Biochemist: The target is a helicase C-terminal domain-containing protein from Actinomycetota: MQHRFLLVHEMDRAKVVATIAAASHRTLVFSRTKHGADRLVKSVNDLGVSAGAIHGDLRQKSRERALEDFSSGELKVLVATDVAARGIHVDDVDMVIHYQPAADHKAYLHRSGRTARAGNTGCAVTLSLWNEELEVKRLQKRLGLDQPVVEMFSNDERLQDLTGWDPTE

The starting minibinder is: MPEYSEEAIYRHRAALREAVYLALVARFGPGQNFQNSVSSREFSEIVERLLREGKGGFTREEIERAIEAQLRASQ

Structure prediction before any mutation:
């Protein structure tokens, strides 16, 4: 499993998600809040990337349809809260995005474990706002990681292949 | 950084990034690709503006590095 940590501007964050997801097959995005998930889904769809949400404020039929459409490839992006993700069988995605940093190292591992299965390499990406950088460095230390938190805007070509460059260079 | 606290260091870095971002947006517009070649004159004008507006809160060196980092990040 490859790990990436990106510093992004708040106004650009949804576009970064859409750009990463457009270059991937199936992307699972974790959002801290239900409303944040709904706003992200709307933004990603407005940018031309198919997205759906799963969280507790959605009707059961809506959640079931989102899962079916994600499994079939009709949705490229599925956005879930941590709680809702525990209740769904989604595995073997090629990209996991932490829309906000995980609250602790256990949450990080739980989120990221949805990729890199069955021999796939997989990639887990954490998006950090500029004022969240210290939180991310402390999280990395608990994970035994020591990588730069790389500053990016949504038009950066490196977003087309996150595993194709070395974050330490 | 008078106290050397981690929180103060990272708060300063975030404030510098925001100030640089706003200066670049003011010149090149929101959502514009910062990859465009920035002339030596444009670079100097942005640095001098940030030095004046920051009222000694940022050094020239850290302003220059922060501008370069954001231009590189938009490649």
């Amino acid at each position: 499993m490859q790990h990436r940590f990106l510093l992004v501007h708040e106004m650009d964050r949804a576009k970064v998600v859409a750009t990463i997801a457009a270059a991937s097959h199936r992307t699972l995005v974790f959002s801290r809040t239900k409303h944040g998930a709904d706003r992200l889904v709307k933004s990603v769809n407005d940018l031309g990337v198919s997205a759906g949400a799963i969280h507790g404020d959605l009707r059961q039929k809506s959640r079931e349809r989102a899962l079916e459409d994600f499994s079939s490839g009709e949705l490229k992006v599925l956005v879930a809260t941590d709680v809702a993700a525990r209740g769904i069988h989604v595995d073997d995605v090629d990209m996991v995005i932490h829309y906000q940093p995980a609250a602790d190292h256990k949450a990080y591992l739980h989120r990221s474990g949805r990729t890199a299965r069955a021999g796939n390499t997989g990639c887990a990406v954490t998006l950090s706002l500029w004022n969240e950088e210290l939180e991310v460095k402390r999280l990395q230390k608990r994970l035994g990681l020591d990588q730069p938190v790389v500053e990016m805007f949504s038009n950066d070509e490196r977003l087309q292949d996150l595993t194709g460059w070395d974050p330490t260079e | 950084m008078p106290e050397y606290s981690e929180e103060a260091i990272y708060r300063h870095r975030a404030a510098l990034r925001e100030a640089v971002y706003l200066a670049l947006v003011a010149r090149f517009g929101p959502g514009q690709n910062f990859q465009n070649s920035v002339s030596s004159r444009e670079f100097s004008e942005i640095v001098e503006r940030l030095l004046r507006e920051g009222k000694g809160g940022f050094t020239r060196e850290e302003i220059e590095r922060a501008i370069e980092a954001q231009l590189r990040a938009s490649q």

Structural biologist: Every structure and outcome here is a computed view of the interface, not a laboratory measurement.

Biochemist: Arg60, in the binder's helix 4, has no steady contact with the target. Would the Arg60Glu mutant be predicted to bind less well than the starting design?

Structural biologist: Yes, far less well. It cannot be placed on the target with confidence, and the contacts don't explain why. The starting design remains the template, meaning the best design so far, on which each mutant is built.

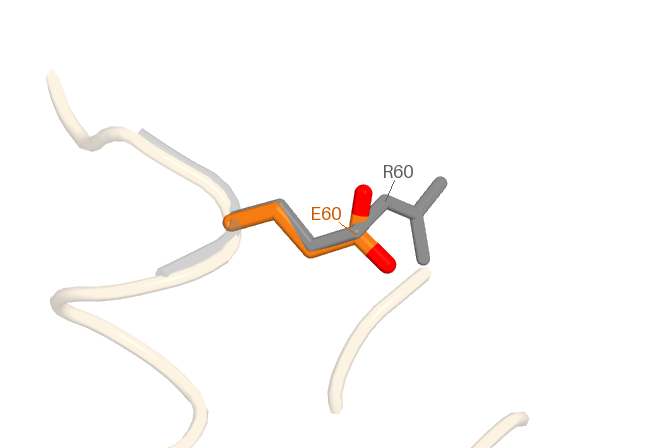
Arg60Glu laid onto the template's pose, with the old side chain gray and the new orange; target residues, otherwise blue, are too distant to appear. Dashes in these pictures mark polar contacts in a single prediction; a bond that most other predictions lack is treated as absent in the text.

Biochemist: Binder Arg17, in helix 1, rests against target Trp130 and forms salt bridges with Glu133 and Glu151. Does predicted binding get worse or better with Arg17Phe?

Structural biologist: Much worse, most likely, and no reliable pose emerges. Phenylalanine could lie against a tryptophan but cannot pair with carboxylates, so the lost charge is a plausible cause.

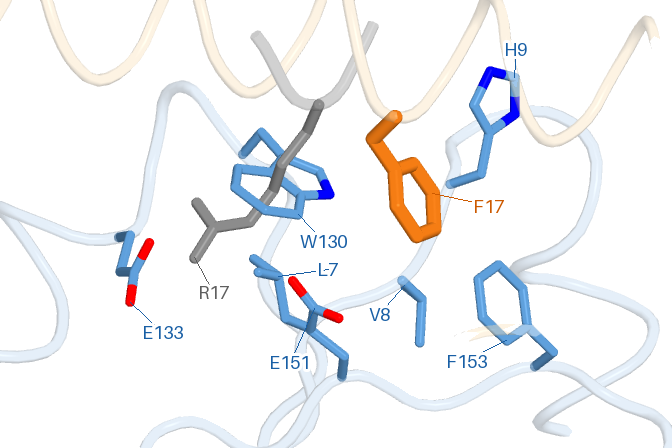
Arg17Phe, with target residues including Trp130, Glu133 and Glu151.

Biochemist: Binder Tyr10 lies against target Glu133, Leu134 and Lys137. Binder Ala73 touches target Glu151, Met152 and Phe153, with a backbone hydrogen bond to Phe153, and binder Gln75 makes a similar bond to target Glu157. Is Tyr10Met/Ala73Leu/Gln75Glu expected to bind better?

Structural biologist: No, far worse, with no convincing placement. Losing the aromatic ring, crowding the alanine's site or adding acid near an acidic loop might each hurt, but their effects can't be separated.

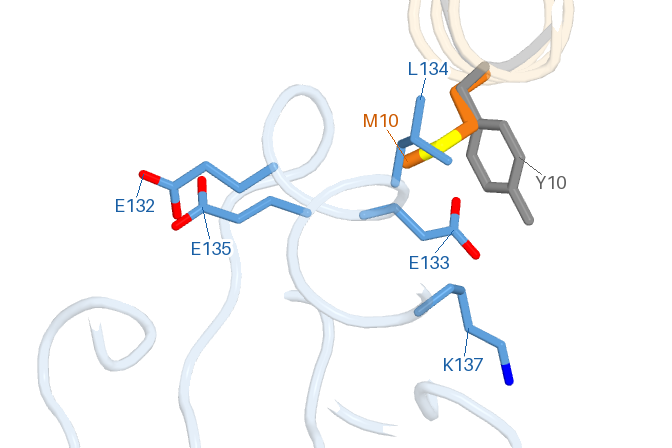
Tyr10Met laid onto the template's pose, near target Glu133, Leu134 and Lys137.

Biochemist: Binder Glu7, in helix 1, touches target Leu134 and pairs with Arg138. If we swap in Glu7Arg, does the modelled hold change?

Structural biologist: Yes, the binder is predicted to lose much of its hold, and its position becomes uncertain. A positive side chain facing target Arg138 probably turns attraction into repulsion.

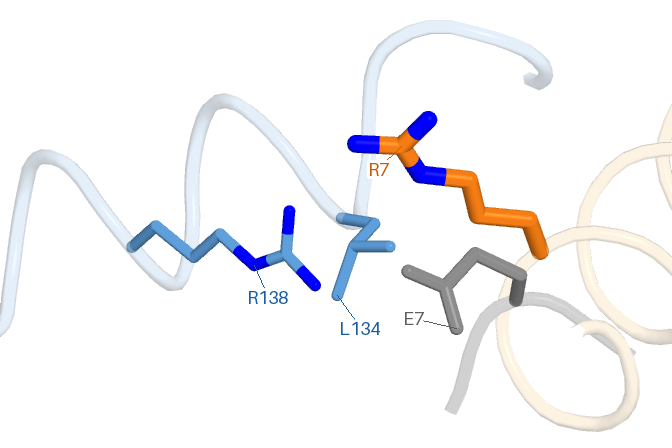
Glu7Arg beside target Leu134 and Arg138.

Biochemist: Binder Glu68, in helix 4, makes no lasting target contact. What is the expected affinity change for Glu68Arg?

Structural biologist: A predicted increase, so Glu68Arg joins the template. The arginine makes no lasting contact either, and binder Gln75 loses its backbone bond to target Glu157, so the contacts don't account for the gain. A more positive binder might suit this largely acidic site, but that is conjecture.

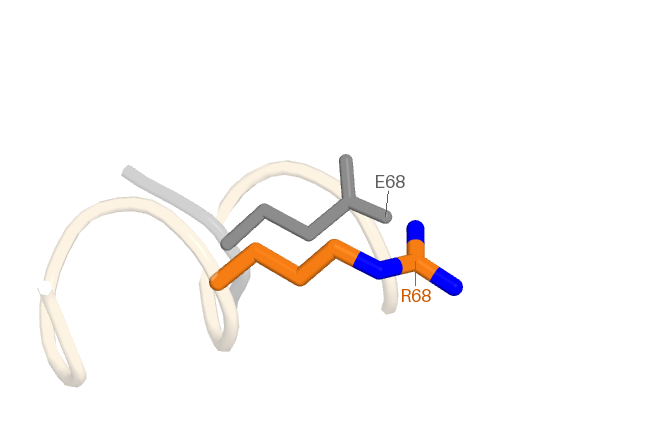
Glu68Arg, with no target residue near enough to draw.

Biochemist: Binder Ser37, in helix 2, also lacks a steady partner on the target. Would Ser37Ile be predicted to bind less well than the new template?

Structural biologist: Yes, far less well, with no dependable pose. Direct contacts offer no explanation. Perhaps the bulky, branched isoleucine disturbs the binder's local shape.

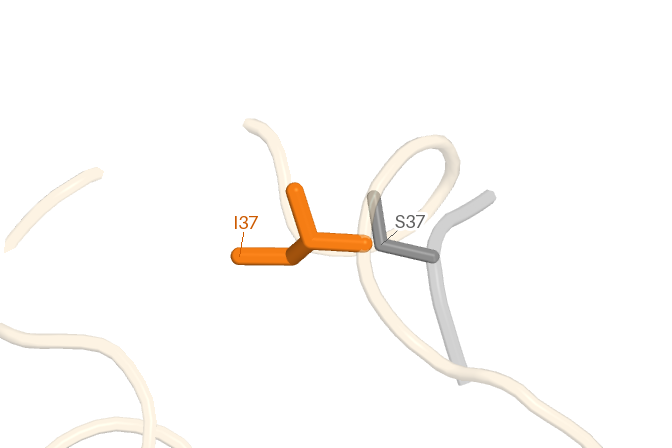
Ser37Ile, with no target residue within drawing range.

Biochemist: Binder Tyr10 sits on target Glu133, Leu134 and Lys137, binder Tyr21 on target His9, Trp130 and Phe153, and binder Gln70 on that same Phe153. Is predicted binding worse or better with Tyr10Glu/Tyr21Arg/Gln70Asp?

Structural biologist: Most likely much worse, and the complex has no trustworthy arrangement. Charged groups are probably poor substitutes against these largely nonpolar surfaces, though no single edit can be blamed.

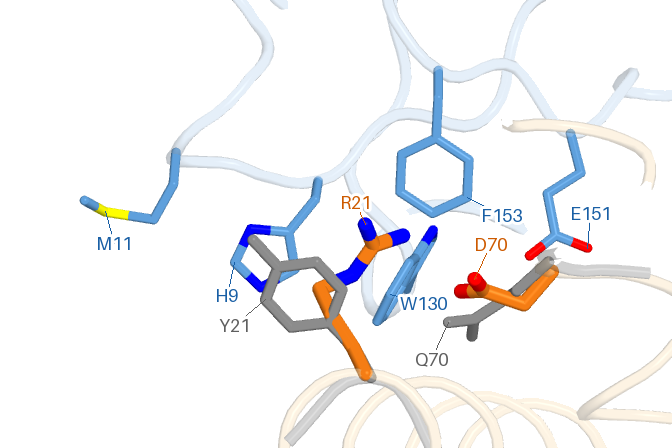
Tyr21Arg and Gln70Asp laid onto the template's pose, near target His9, Trp130 and Phe153.

Biochemist: Binder Glu7 contacts target Leu134 and Arg138. At the binder's other end, Arg72 only grazes target Asp156, while its Gln75 brushes target Asp156 and Glu157. Is Glu7Tyr/Arg72Trp/Gln75Lys expected to bind better?

Structural biologist: No, far worse, and where it sits is unclear. Giving up the salt bridge to target Arg138 would fit the Glu7Arg result, but the other edits may contribute.

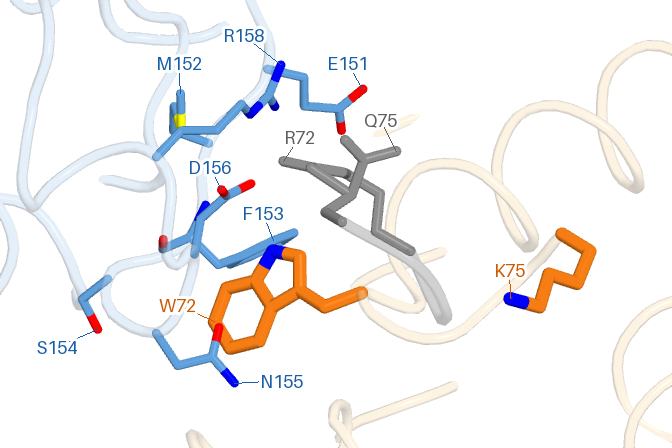
Arg72Trp and Gln75Lys laid onto the template's pose, near target Phe153, Asn155, Asp156 and Arg158.

Biochemist: Binder Arg13, in helix 1, forms a salt bridge with target Glu133. With Arg13Met, does the modelled binder hold on any differently?

Structural biologist: Yes, its predicted hold falls sharply, leaving no well-defined pose. Methionine keeps a long, flexible side chain but has no charge, which suggests that the ion pair is what matters here.

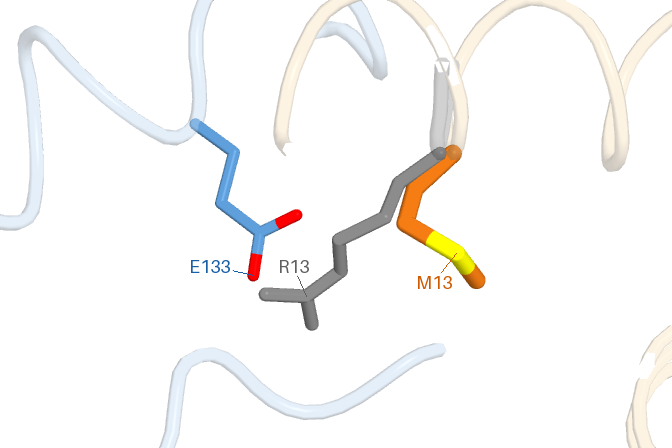
Arg13Met beside target Glu133.

Biochemist: Back at binder Glu7, with its packing against target Leu134 and bridge to Arg138, what affinity change is expected for Glu7Asp?

Structural biologist: A predicted decrease, milder than with arginine. Aspartate only skims both target residues. It keeps the charge but is one methylene shorter, so it probably falls short in this pose.

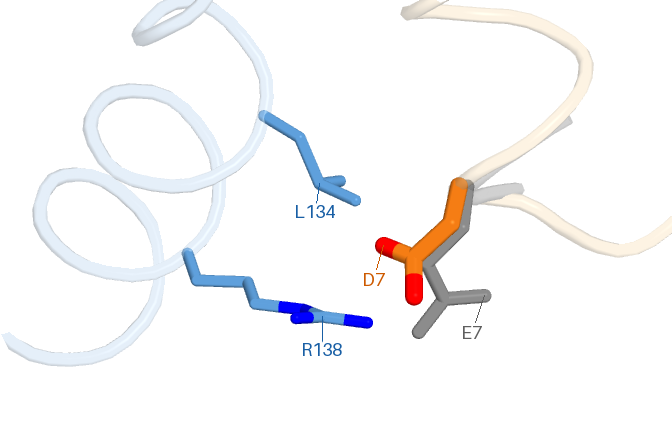
Glu7Asp beside target Leu134 and Arg138.

Biochemist: In the template, Gln32 of helix 2 hydrogen-bonds to target Asp12 and Ser154, nestles against Asp12, Phe153 and Asn155, and has a backbone hydrogen bond with Asn155. Would Gln32Leu be predicted to bind less well?

Structural biologist: Yes, less well. Leucine still leans on target Phe153 and Asn155, but the hydrogen bonds disappear. Packing alone apparently doesn't make up for them in this polar patch.

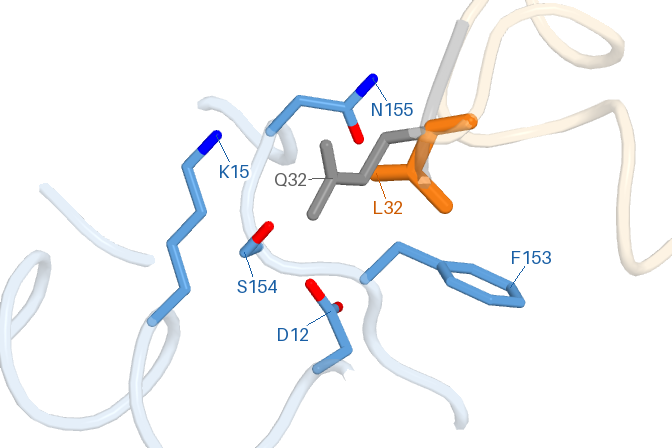
Gln32Leu among target Asp12, Phe153, Ser154 and Asn155.

Biochemist: Binder Arg17 still lies against target Trp130 and bridges Glu133 and Glu151. Is binding predicted to be better with Arg17His?

Structural biologist: No, worse. Histidine keeps the contact with target Trp130 but not the salt bridges. The pose shifts, binder Glu6 lets go of target Leu134 and Arg138, and binder Glu18 leaves Trp130. Together with Arg17Phe, this suggests that a ring cannot replace arginine's reach and charge.

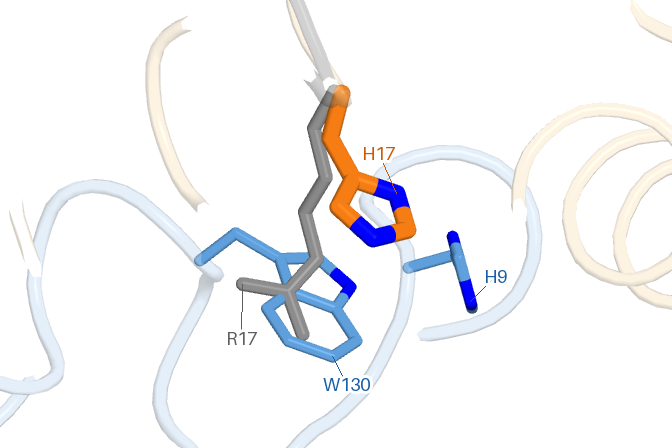
Arg17His near target His9 and Trp130, with the template laid onto the mutant's pose.

Biochemist: Binder Glu7 meets target Leu134 and Arg138, binder Gln32 bonds to target Asp12, Ser154 and Asn155, and binder Arg60 has no steady partner. Does predicted binding get worse or better with Glu7Asp/Gln32Leu/Arg60Glu?

Structural biologist: Far better, most likely, and all three edits enter the template. The pose shifts. Binder Asp7 forms a salt bridge with target Arg138, binder Leu32 just brushes target Asn155, and binder Glu60 has no steady contact. The binder's Gln35 now hydrogen-bonds to target Asp12, rests on Phe153 and makes a backbone hydrogen bond with Asn155, while binder Tyr21 and Gln70 leave Phe153.

Each edit alone lowers predicted binding, although the Arg60Glu mutant also lacks Glu68Arg, so the gain belongs to the combination. Plausibly the new pose lets Gln35 take over Gln32's role and brings the shorter acid within reach.

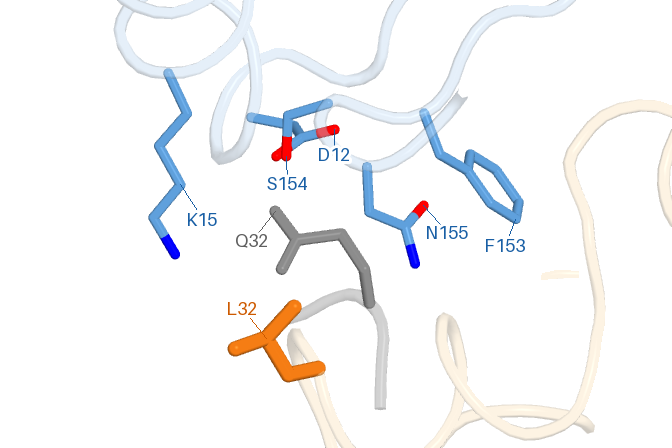
Gln32Leu in the combined mutant, with target Asp12, Phe153, Ser154 and Asn155.

Biochemist: Binder Gln35, in helix 2, now engages target Asp12, Phe153 and Asn155. If we swap in Gln35Arg, is the modelled hold any different?

Structural biologist: Not really; it is predicted to be about the same, so the template keeps glutamine. Arginine forms a salt bridge with target Asp12, hydrogen-bonds to Ser154 and retains the Phe153 and Asn155 contacts. Binder Leu32 also settles against target His9, Met11 and Asp12. However, the arginine comes close to the target's positive Lys15, and binder Asn36 loses its hydrogen bond to target Asn155. The gains and costs may cancel.

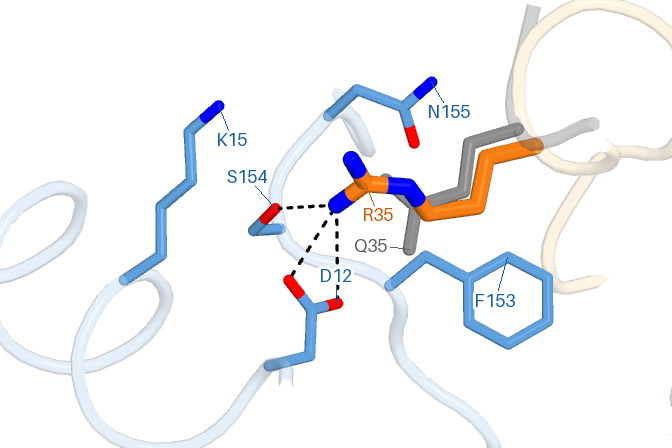
Gln35Arg among target Asp12, Lys15, Phe153, Ser154 and Asn155.

Biochemist: Binder Ser40, in helix 3, tucks against target Met152 and Phe153, hydrogen-bonding to the Phe153 backbone and to Asp156. What is the expected affinity change for Ser40Asp?

Structural biologist: A large predicted decrease. Aspartate makes no steady contact, and the binder moves. Its Phe34 and Gln35 come off target Phe153, and the Gln35 bond to target Asp12 breaks, while binder Leu32, Gln70 and Ala73 meet Phe153 instead. A charged aspartate cannot donate a hydrogen bond as serine's hydroxyl does, and target Asp156 probably repels it.

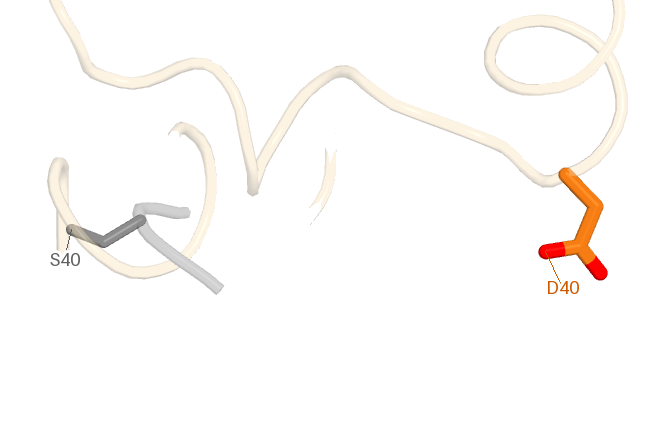
Ser40Asp, with the template laid onto the mutant's pose and no target residue drawn.

Biochemist: Which design comes out best overall?

Structural biologist: The one carrying Glu7Asp/Gln32Leu/Arg60Glu/Glu68Arg. It is predicted to bind far better than the start, with a confidently modelled interface. Its sequence is: MPEYSEDAIYRHRAALREAVYLALVARFGPGLNFQNSVSSREFSEIVERLLREGKGGFTEEEIERAIRAQLRASQ

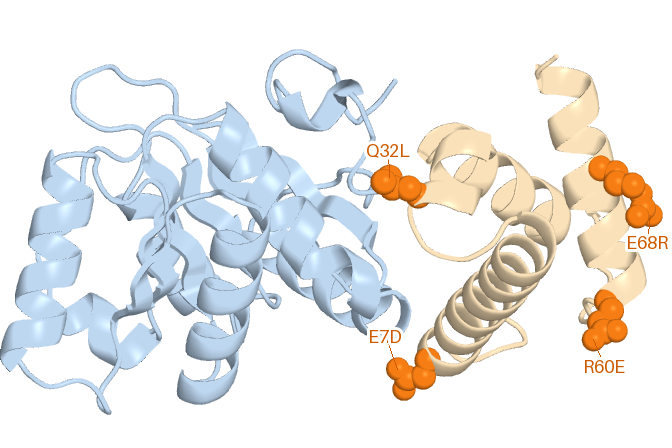
The whole final complex, with the target pale blue, the binder pale orange and the side chains that differ from the start as orange spheres.

Biochemist: So what does this target want from a binder?

Structural biologist: Along the binder's helix 1, the predictions favor matched charges: Arg13 facing target Glu133, Arg17 reaching target Glu133 and Glu151, and acids at binder positions 6 and 7 facing target Arg138. The best length at position 7 seems to depend on the pose. Around these charges, binder Tyr10 covers target Leu134, and binder Ala14, Glu18 and Tyr21 lie against target Trp130, although no mutant isolates their contributions.

The other anchor centers on target Phe153, met by binder Phe34 and Phe43. Here the predictions favor a small hydroxyl side chain at binder position 40 and a hydrogen-bond donor for target Asp12, with glutamine and arginine serving about equally at binder position 35.

They disfavor removing the binder's positive charge at 13 or 17, reversing the charge at 7, and placing aspartate at 40 or isoleucine at 37. They favor its Asp7, Leu32 and Glu60 together but not singly, so an edit is best judged alongside the other edits and the pose they produce.